Nanobody design against an NlpC/P60 family protein from Paraburkholderia sp. BL18I3N2

Target sequence: MIDRTRDAKDYGQSLMSAGFYEVNSAYLTKGDVVVIHPIANHPAGHMAMFDGQIWVSDFKQYHGFYPNQEYRTVQPPYKIYRHN

Starting nanobody, numbered sequentially along the chain: QVQLVESGGGSVQAGGSLRLSCAASGTTISRYPIGWFRQAPGKEREGVAALFSALGKTYYADSVKGRFTVSLDNAKNTVYLQMNSLKPEDTALYYCAAGKTLFGKGLRESEYGYWGQGTQVTVSA

A model of the two together, with the target as the first chain:
């Protein structure tokens, strides 16, 4: 169960405790979760889930898992997690 | 199994435009990076353009920058290559391919594992 009061950057440990594992494969699967490092104006980082076609957070992300242009310019590190 | 089918090739005079389509079946095309490659007679296959939709990132070879645009239509499960201001040197067999990794340079042939059969583009002077 993901704790919604925590910063997105910290969710990797919670995801792994919930049975997710880190994914290195090229292709994506419905339910994959990305955890993205902070940038200057977004110190909590970002988290989104692949719905099978696009990435979704509190809104639909039609341009990939980076949620806006600032993120797409900076391209901070990320990890992708998948549940068994 | 990923199946990719290119279409939209043809003959056009220099300065003209064409739009190539890369339609996927057996999978959702946005699950993968999609690259466009081309091979002219007697030359090695070269990367032309790529869309890494998960990253929101596009790559273009210097020779096509500003003339070609890659895009995705999720509803049609299709990636397009819009080719404007075509030149005779753009003449080639064009392939689309699905990537094996989210990491890498975007236009390196070795980073792609599933390939279409190709569609011919011929640009006359």
């Amino acid at each position: 169960m993901i704790d919604r009061t925590r910063d997105a950057k910290d969710y990797g440990q919670s995801l792994m405790s919930a049975g997710f594992y880190e994914v290195n494969s090229a292709y994506l699967t419905k339910g994959d979760v990305v955890v993205i490092h902070p940038i200057a104006n977004h110190p909590a980082g970002h988290m989104a889930m692949f719905d099978g076609q696009i990435w979704v957070s509190d809104f639909k992300q039609y341009h990939g898992f980076y949620p806006n242009q600032e993120y797409r310019t900076v391209q901070p590190p990320y990890k992708i997690y998948r549940h068994n | 199994q990923v199946q990719l089918v290119e279409s939209g090739g043809g003959s056009v005079q220099a300065g003209g435009s064409l739009r190539l389509s890369c339609a996927a079946s057996g999978t959702t095309i946005s699950r993968y990076p999609i690259g466009w490659f081309r091979q002219a007679p007697g030359k090695e296959r070269e990367g032309v353009a790529a869309l890494f939709s998960a990253l929101g990132k596009t790559y273009y070879a210097d020779s096509v920058k500003g003339r070609f645009t890659v895009s995705l239509d999720n509803a049609k499960n299709t990636v397009y290559l819009q080719m404007n201001s075509l030149k005779p040197e753009d003449t080639a067999l064009y392939y689309c391919a699905a990537g094996k990794t989210l990491f890498g340079k975007g236009l390196r042939e070795s980073e792609y594992g599933y390939w279409g059969q190709g569609t011919q583009v011929t640009v006359s002077a």

Nothing here was measured: every structure and every effect on binding is a model's prediction.

Trial 1. The binder takes S30T in CDR1 and G99D in CDR3. S30 hydrogen-bonds to the backbone of target Q53, while G99 only grazes target A26. Predicted binding is about the same, and the starting design remains the parent sequence. T30 keeps the hydrogen bond, as its hydroxyl allows, and D99 stays at the fringe of the interface.

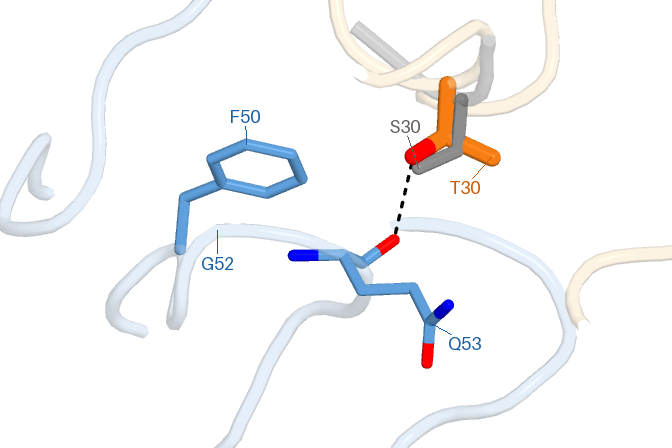
S30T near target F50, G52 and Q53, with the old side chain in gray, the new one in orange and target residues in blue. Here and below, any dashes link polar atoms that lie close in one sampled model; only those that persist from model to model count as bonds in the text.

Trial 2. G56S adds a small side chain in CDR2, where the glycine lightly touches target H63, G64 and R72. The variant is predicted to bind about as well as the parent sequence and is not kept. S56 just brushes target H63 and R72, so serine seems to fit without adding anything useful.

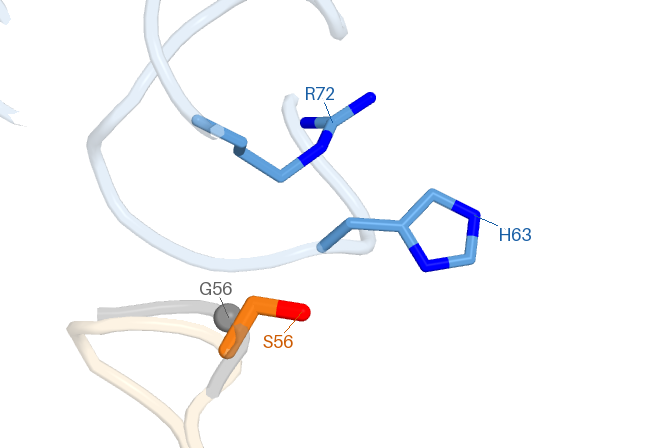
G56S with target H63 and R72.

Trial 3. A54G in CDR2 comes with L102D in CDR3. A54 packs against target F65 and shares a backbone hydrogen bond with it; L102 skims target A26, L28, Y78 and I80. The pair is predicted to bind worse and is dropped. The model finds no reliable placement for it. Removing the alanine's methyl group could loosen CDR2, and aspartate could be unwelcome beside a nonpolar patch, but the effects cannot be separated.

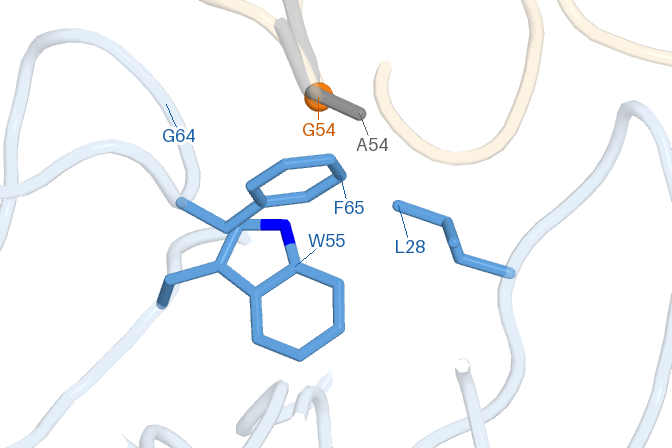
A54G with target L28, W55, G64 and F65.

Trial 4. A54L alone enlarges the binder residue that lies against target F65 and bonds to its backbone. This variant is predicted to bind far worse, so the parent sequence stands. No dependable complex emerges. A backbone hydrogen bond holds the chains close together, which probably leaves too little room for leucine.

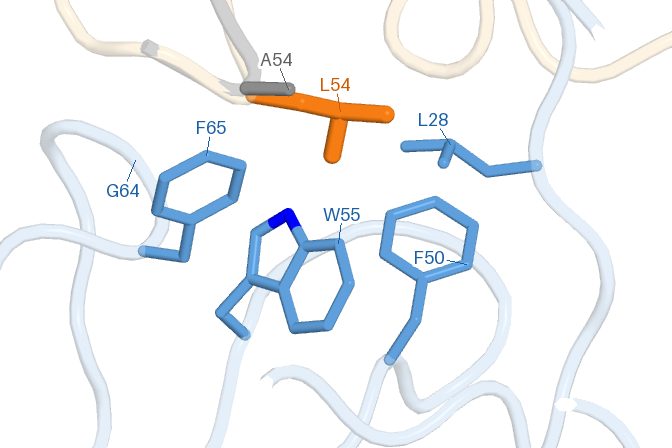
A54L laid onto the parent's pose, with target L28, F50, W55, G64 and F65.

Trial 5. S30P and G99R replace the binder's hydrogen-bond partner for the target Q53 backbone and the glycine near target A26. Predicted binding is far worse, and both are discarded. The model cannot settle on a binding mode. Proline has no hydroxyl and constrains the backbone, while arginine brings bulk and positive charge to the base of CDR3; either could be responsible.

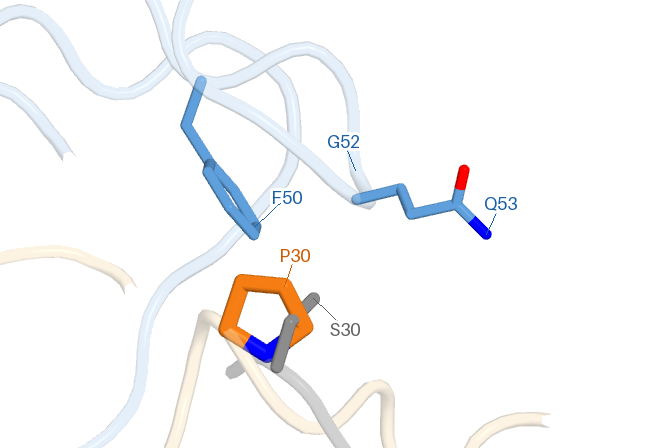
S30P laid onto the parent's pose, with target F50, G52 and Q53.

Trial 6. G56E puts glutamate in place of the CDR2 glycine that borders target H63, G64 and R72. The model predicts far worse binding, and the substitution is set aside. Its placement on the target is uncertain. The nearby arginine might seem a good partner for an acid, but a long, charged side chain apparently suits this turn much less than serine does.

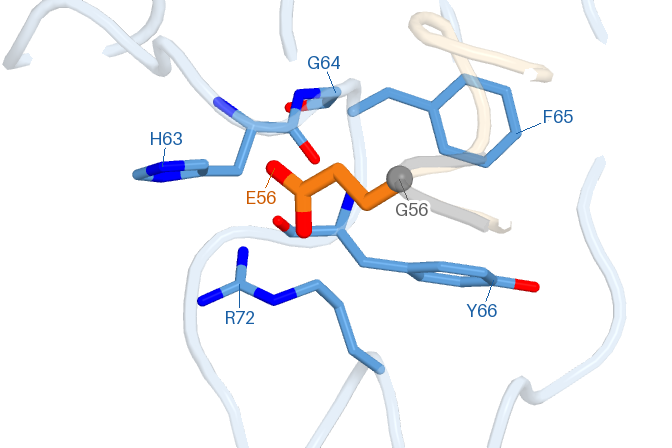
G56E laid onto the parent's pose, with target H63, G64, F65, Y66 and R72.

Trial 7. The substitutions are R31A in CDR1 and L55Q in CDR2. R31 packs against target L28 and F50 and hydrogen-bonds to the L28 backbone through its side chain and main chain. L55 rests on target F65 and Y78. The variant is predicted to bind better and becomes the parent sequence. A31 keeps the packing and the main-chain bond, suggesting that the long arginine is dispensable. Q55 still lies against both aromatic rings and adds a hydrogen bond to target Y78, whose hydroxyl offers a partner that leucine cannot use. Either substitution, or both, may supply the gain.

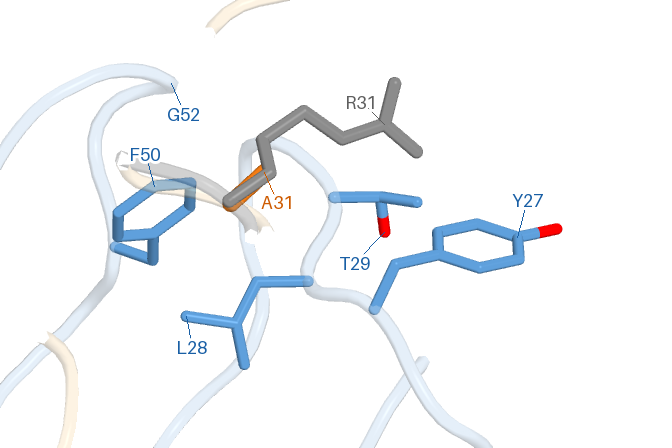
R31A with target Y27, L28, T29, F50 and G52.

Trial 8. P33L replaces a CDR1 proline that makes only faint contact with target A26. It is predicted to bind worse and is not carried forward. L33 has no consistent target contact, although backbone hydrogen bonds appear from binder A54 to target W55 and from binder L102 to target S25. The contacts do not explain the loss; the proline may help shape the binder's loops.

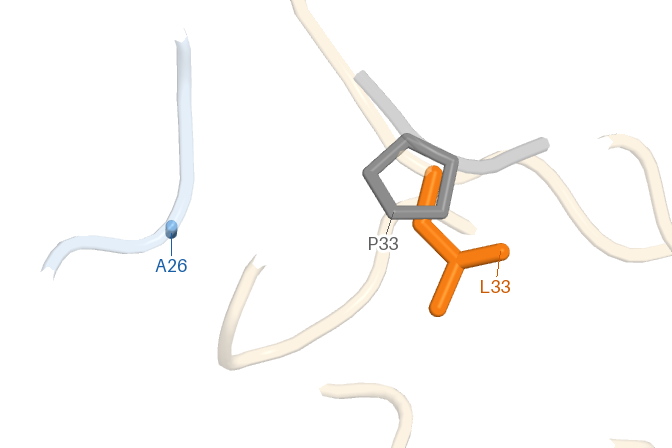
P33L with target A26.

Trial 9. A54L is paired with T101F in CDR3. A54 sits against target F65, bonded to its backbone, and T101 only just reaches target A26. Predicted binding is far worse, leaving the parent sequence unchanged. The complex cannot be modelled with confidence. Since A54L does similar damage alone, this says little about phenylalanine at binder position 101.

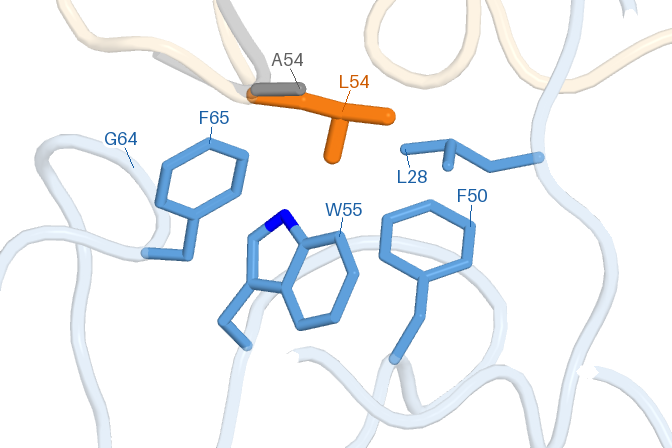
A54L laid onto the parent's pose, with target L28, F50, W55, G64 and F65.

Trial 10. S53Y places an aromatic ring in CDR2, where the serine scarcely touches target H63 and G64. The design is predicted to bind better and takes over as the parent sequence. Y53 packs against target F50, I54, W55 and G64 and hydrogen-bonds to the backbones of target W55 and Q61. Next door, binder A54 trades its packing on target F65 for L28 and gains a backbone hydrogen bond to target W55. Tyrosine probably fills space that serine leaves empty, its ring meeting nonpolar surface and its hydroxyl reaching polar backbone atoms.

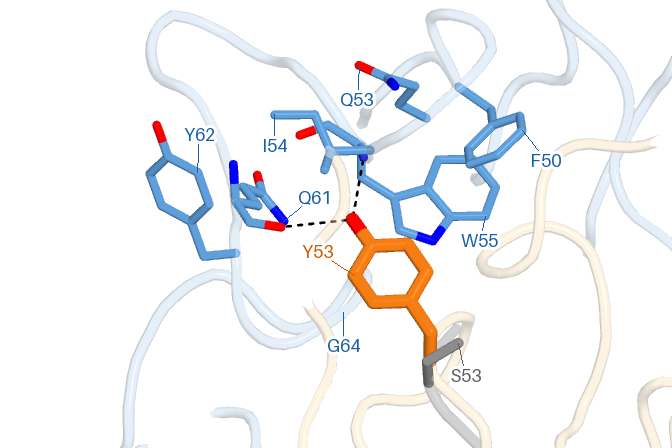
S53Y with target F50, Q53, I54, W55, Q61, Y62 and G64.

Trial 11. G56D puts aspartate at the CDR2 glycine, which now grazes target H63 and G64. The prediction is far worse binding, and the glycine stays. D56 packs against target H63, while binder A54 shifts from target L28 back to F65. The new contact may come at the cost of displacing the loop or crowding a charge against the target.

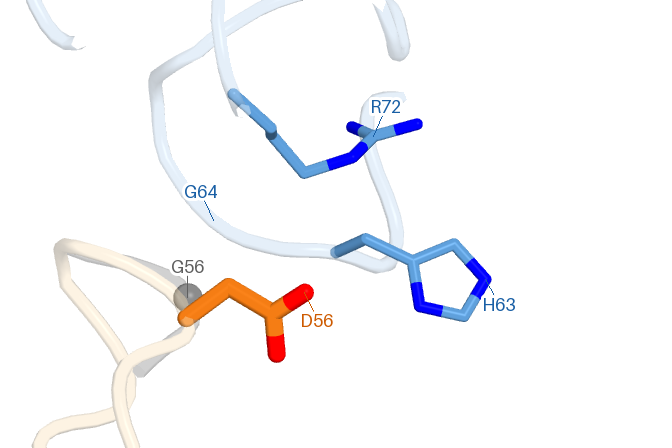
G56D with target H63, G64 and R72.

Trial 12. T28I in CDR1 accompanies Q55I in CDR2. T28 hydrogen-bonds to the backbone of target G52 and packs against target Q53; Q55 lies on target F65 and hydrogen-bonds to target Y78. The variant is predicted to bind far worse and is dropped. No reliable pose is found. Isoleucine cannot make either side chain's hydrogen bond, a plausible cause, though neither substitution can be singled out.

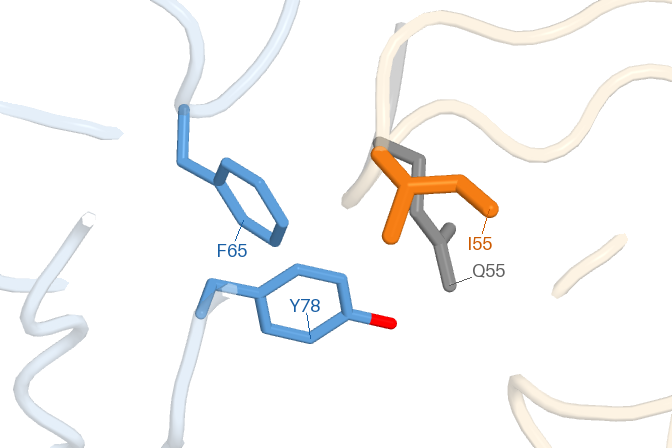
Q55I with target F65 and Y78.

Trial 13. Q55V alone replaces the binder glutamine that contacts target F65 and Y78. It too is predicted to bind far worse, so Q55 remains. V55 still packs against target F65 but loses the bond to Y78. Elsewhere, binder Y53 loses its packing on target F50, binder A54 its bond to target W55, and binder L102 its packing on target Y27. The starting leucine also lacks a polar group, so valine's short, beta-branched shape may matter as well as the missing bond.

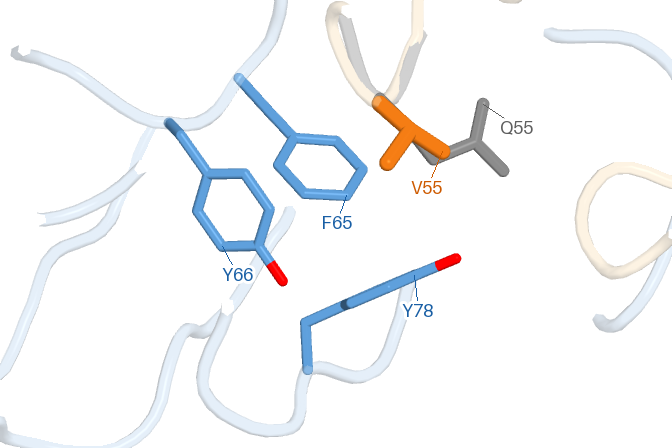
Q55V with target F65, Y66 and Y78.

Trial 14. G56T introduces threonine at the binder glycine beside target H63 and G64. Binding is predicted to be far worse, and the parent sequence is retained. The model gives no trustworthy placement. Threonine is uncharged and only a methyl group larger than serine, which suggests that this turn is sensitive to bulk or branching near the backbone.

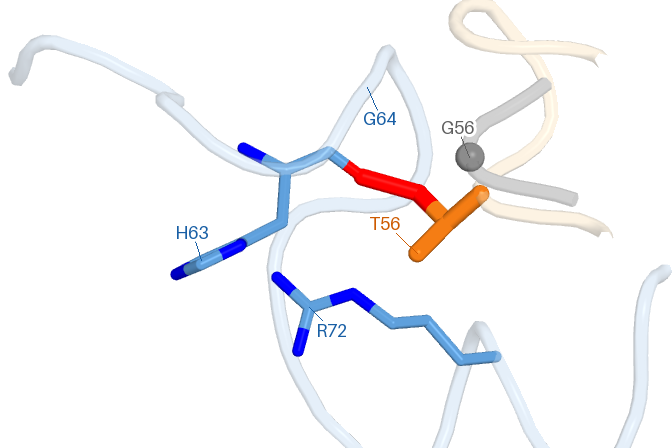
G56T laid out with target H63, G64 and R72.

Trial 15. G56A is combined with L102Y. G56 lightly contacts target H63 and G64, and L102 now packs against target A26, Y27 and L28. The pair is predicted to bind about equally well and is not adopted. A56 packs against target R72, while Y102 keeps contact with target L28 and forms a backbone hydrogen bond with target A26. Binder A54 gains packing on target W55 and F65. Binder Y53 picks up target H63 but loses its packing on F50 and its bonds to W55 and Q61. The gains and losses seem to cancel.

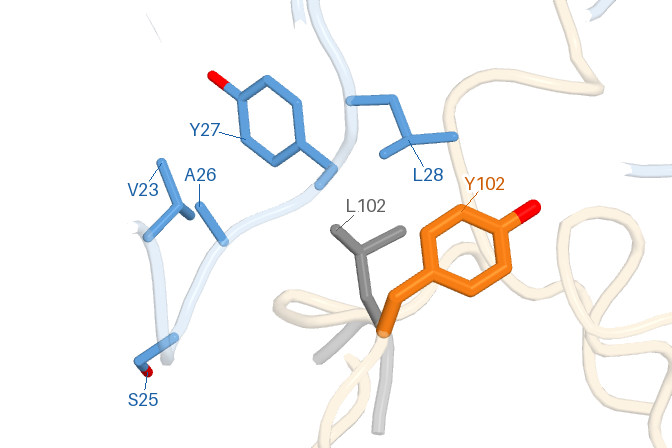
L102Y with target V23, S25, A26, Y27 and L28.

Trial 16. A54L is tried with L102V. A54 packs against target L28 and makes backbone hydrogen bonds with target W55 and F65, and L102 lies along target A26, Y27 and L28. The model predicts far worse binding, and neither is kept. The pose is again unresolved. Crowding at binder position 54 would be enough to account for this, so the valine's effect is unknown.

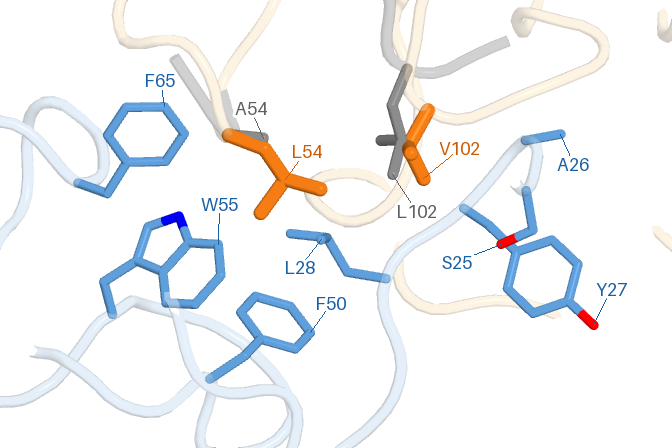
A54L and L102V laid onto the parent's pose, with target S25, A26, Y27, L28, F50, W55 and F65.

Trial 17. L102I changes the branching of the CDR3 residue that rests on target A26, Y27 and L28. The variant is predicted to bind better and becomes the parent sequence. I102 packs against target L28 and I80 and forms a backbone hydrogen bond with target A26. Binder K100 gains a backbone bond with target Y27, and binder T101 packs against target S25 and bonds to the A26 backbone. Isoleucine favors an extended backbone, which may align CDR3 with this target loop while keeping a nonpolar contact.

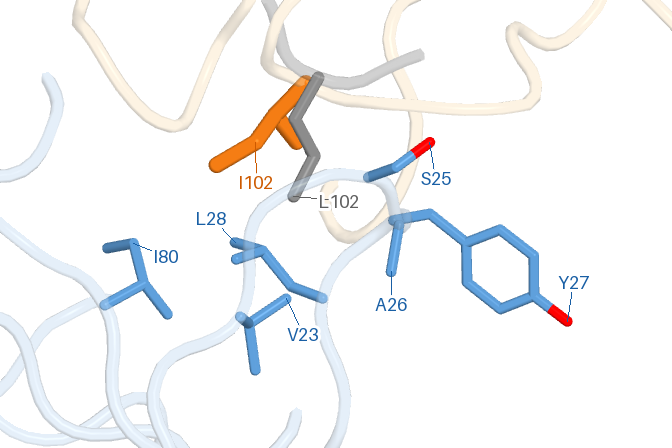
L102I with target V23, S25, A26, Y27, L28 and I80.

The best design carries R31A, S53Y, L55Q and L102I. It is predicted to bind far better than the starting nanobody, and its interface is modelled with confidence.

Final sequence: QVQLVESGGGSVQAGGSLRLSCAASGTTISAYPIGWFRQAPGKEREGVAALFYAQGKTYYADSVKGRFTVSLDNAKNTVYLQMNSLKPEDTALYYCAAGKTIFGKGLRESEYGYWGQGTQVTVSA

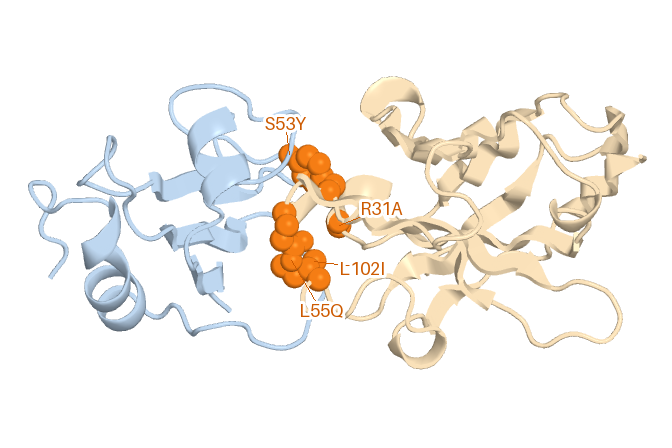
The final complex, with the target in pale blue, the binder in pale orange and side chains that differ from the start as orange spheres.

The predictions favor a binder that hydrogen-bonds to the target's exposed loop backbones and covers the nonpolar surface around them. In CDR1, T28 and S30 bond to the backbones of target G52 and Q53, with support from framework N74, and threonine is also tolerated at position 30. Alanine suffices at binder position 31, against target L28 and F50, and binder Y32 packs against target Y27.

In CDR2, the predictions favor tyrosine at 53 to reach target F50, I54 and W55, and alanine at 54 for close backbone contact with target W55 and F65. Glutamine at 55 suits the combination of packing on target F65 and bonding to Y78. Binder position 56 is best kept small: glycine, serine or apparently alanine. In CDR3, residues 100 to 102 bond along target A26 and Y27, with isoleucine favored at 102, while F103 covers target V23, N24, S25, Y78 and I80.

The predictions argue against leucine at binder positions 33 and 54, valine at 55, and aspartate, glutamate or threonine at 56. The pairs A54G with L102D, S30P with G99R, and T28I with Q55I are also disfavored, though only as pairs.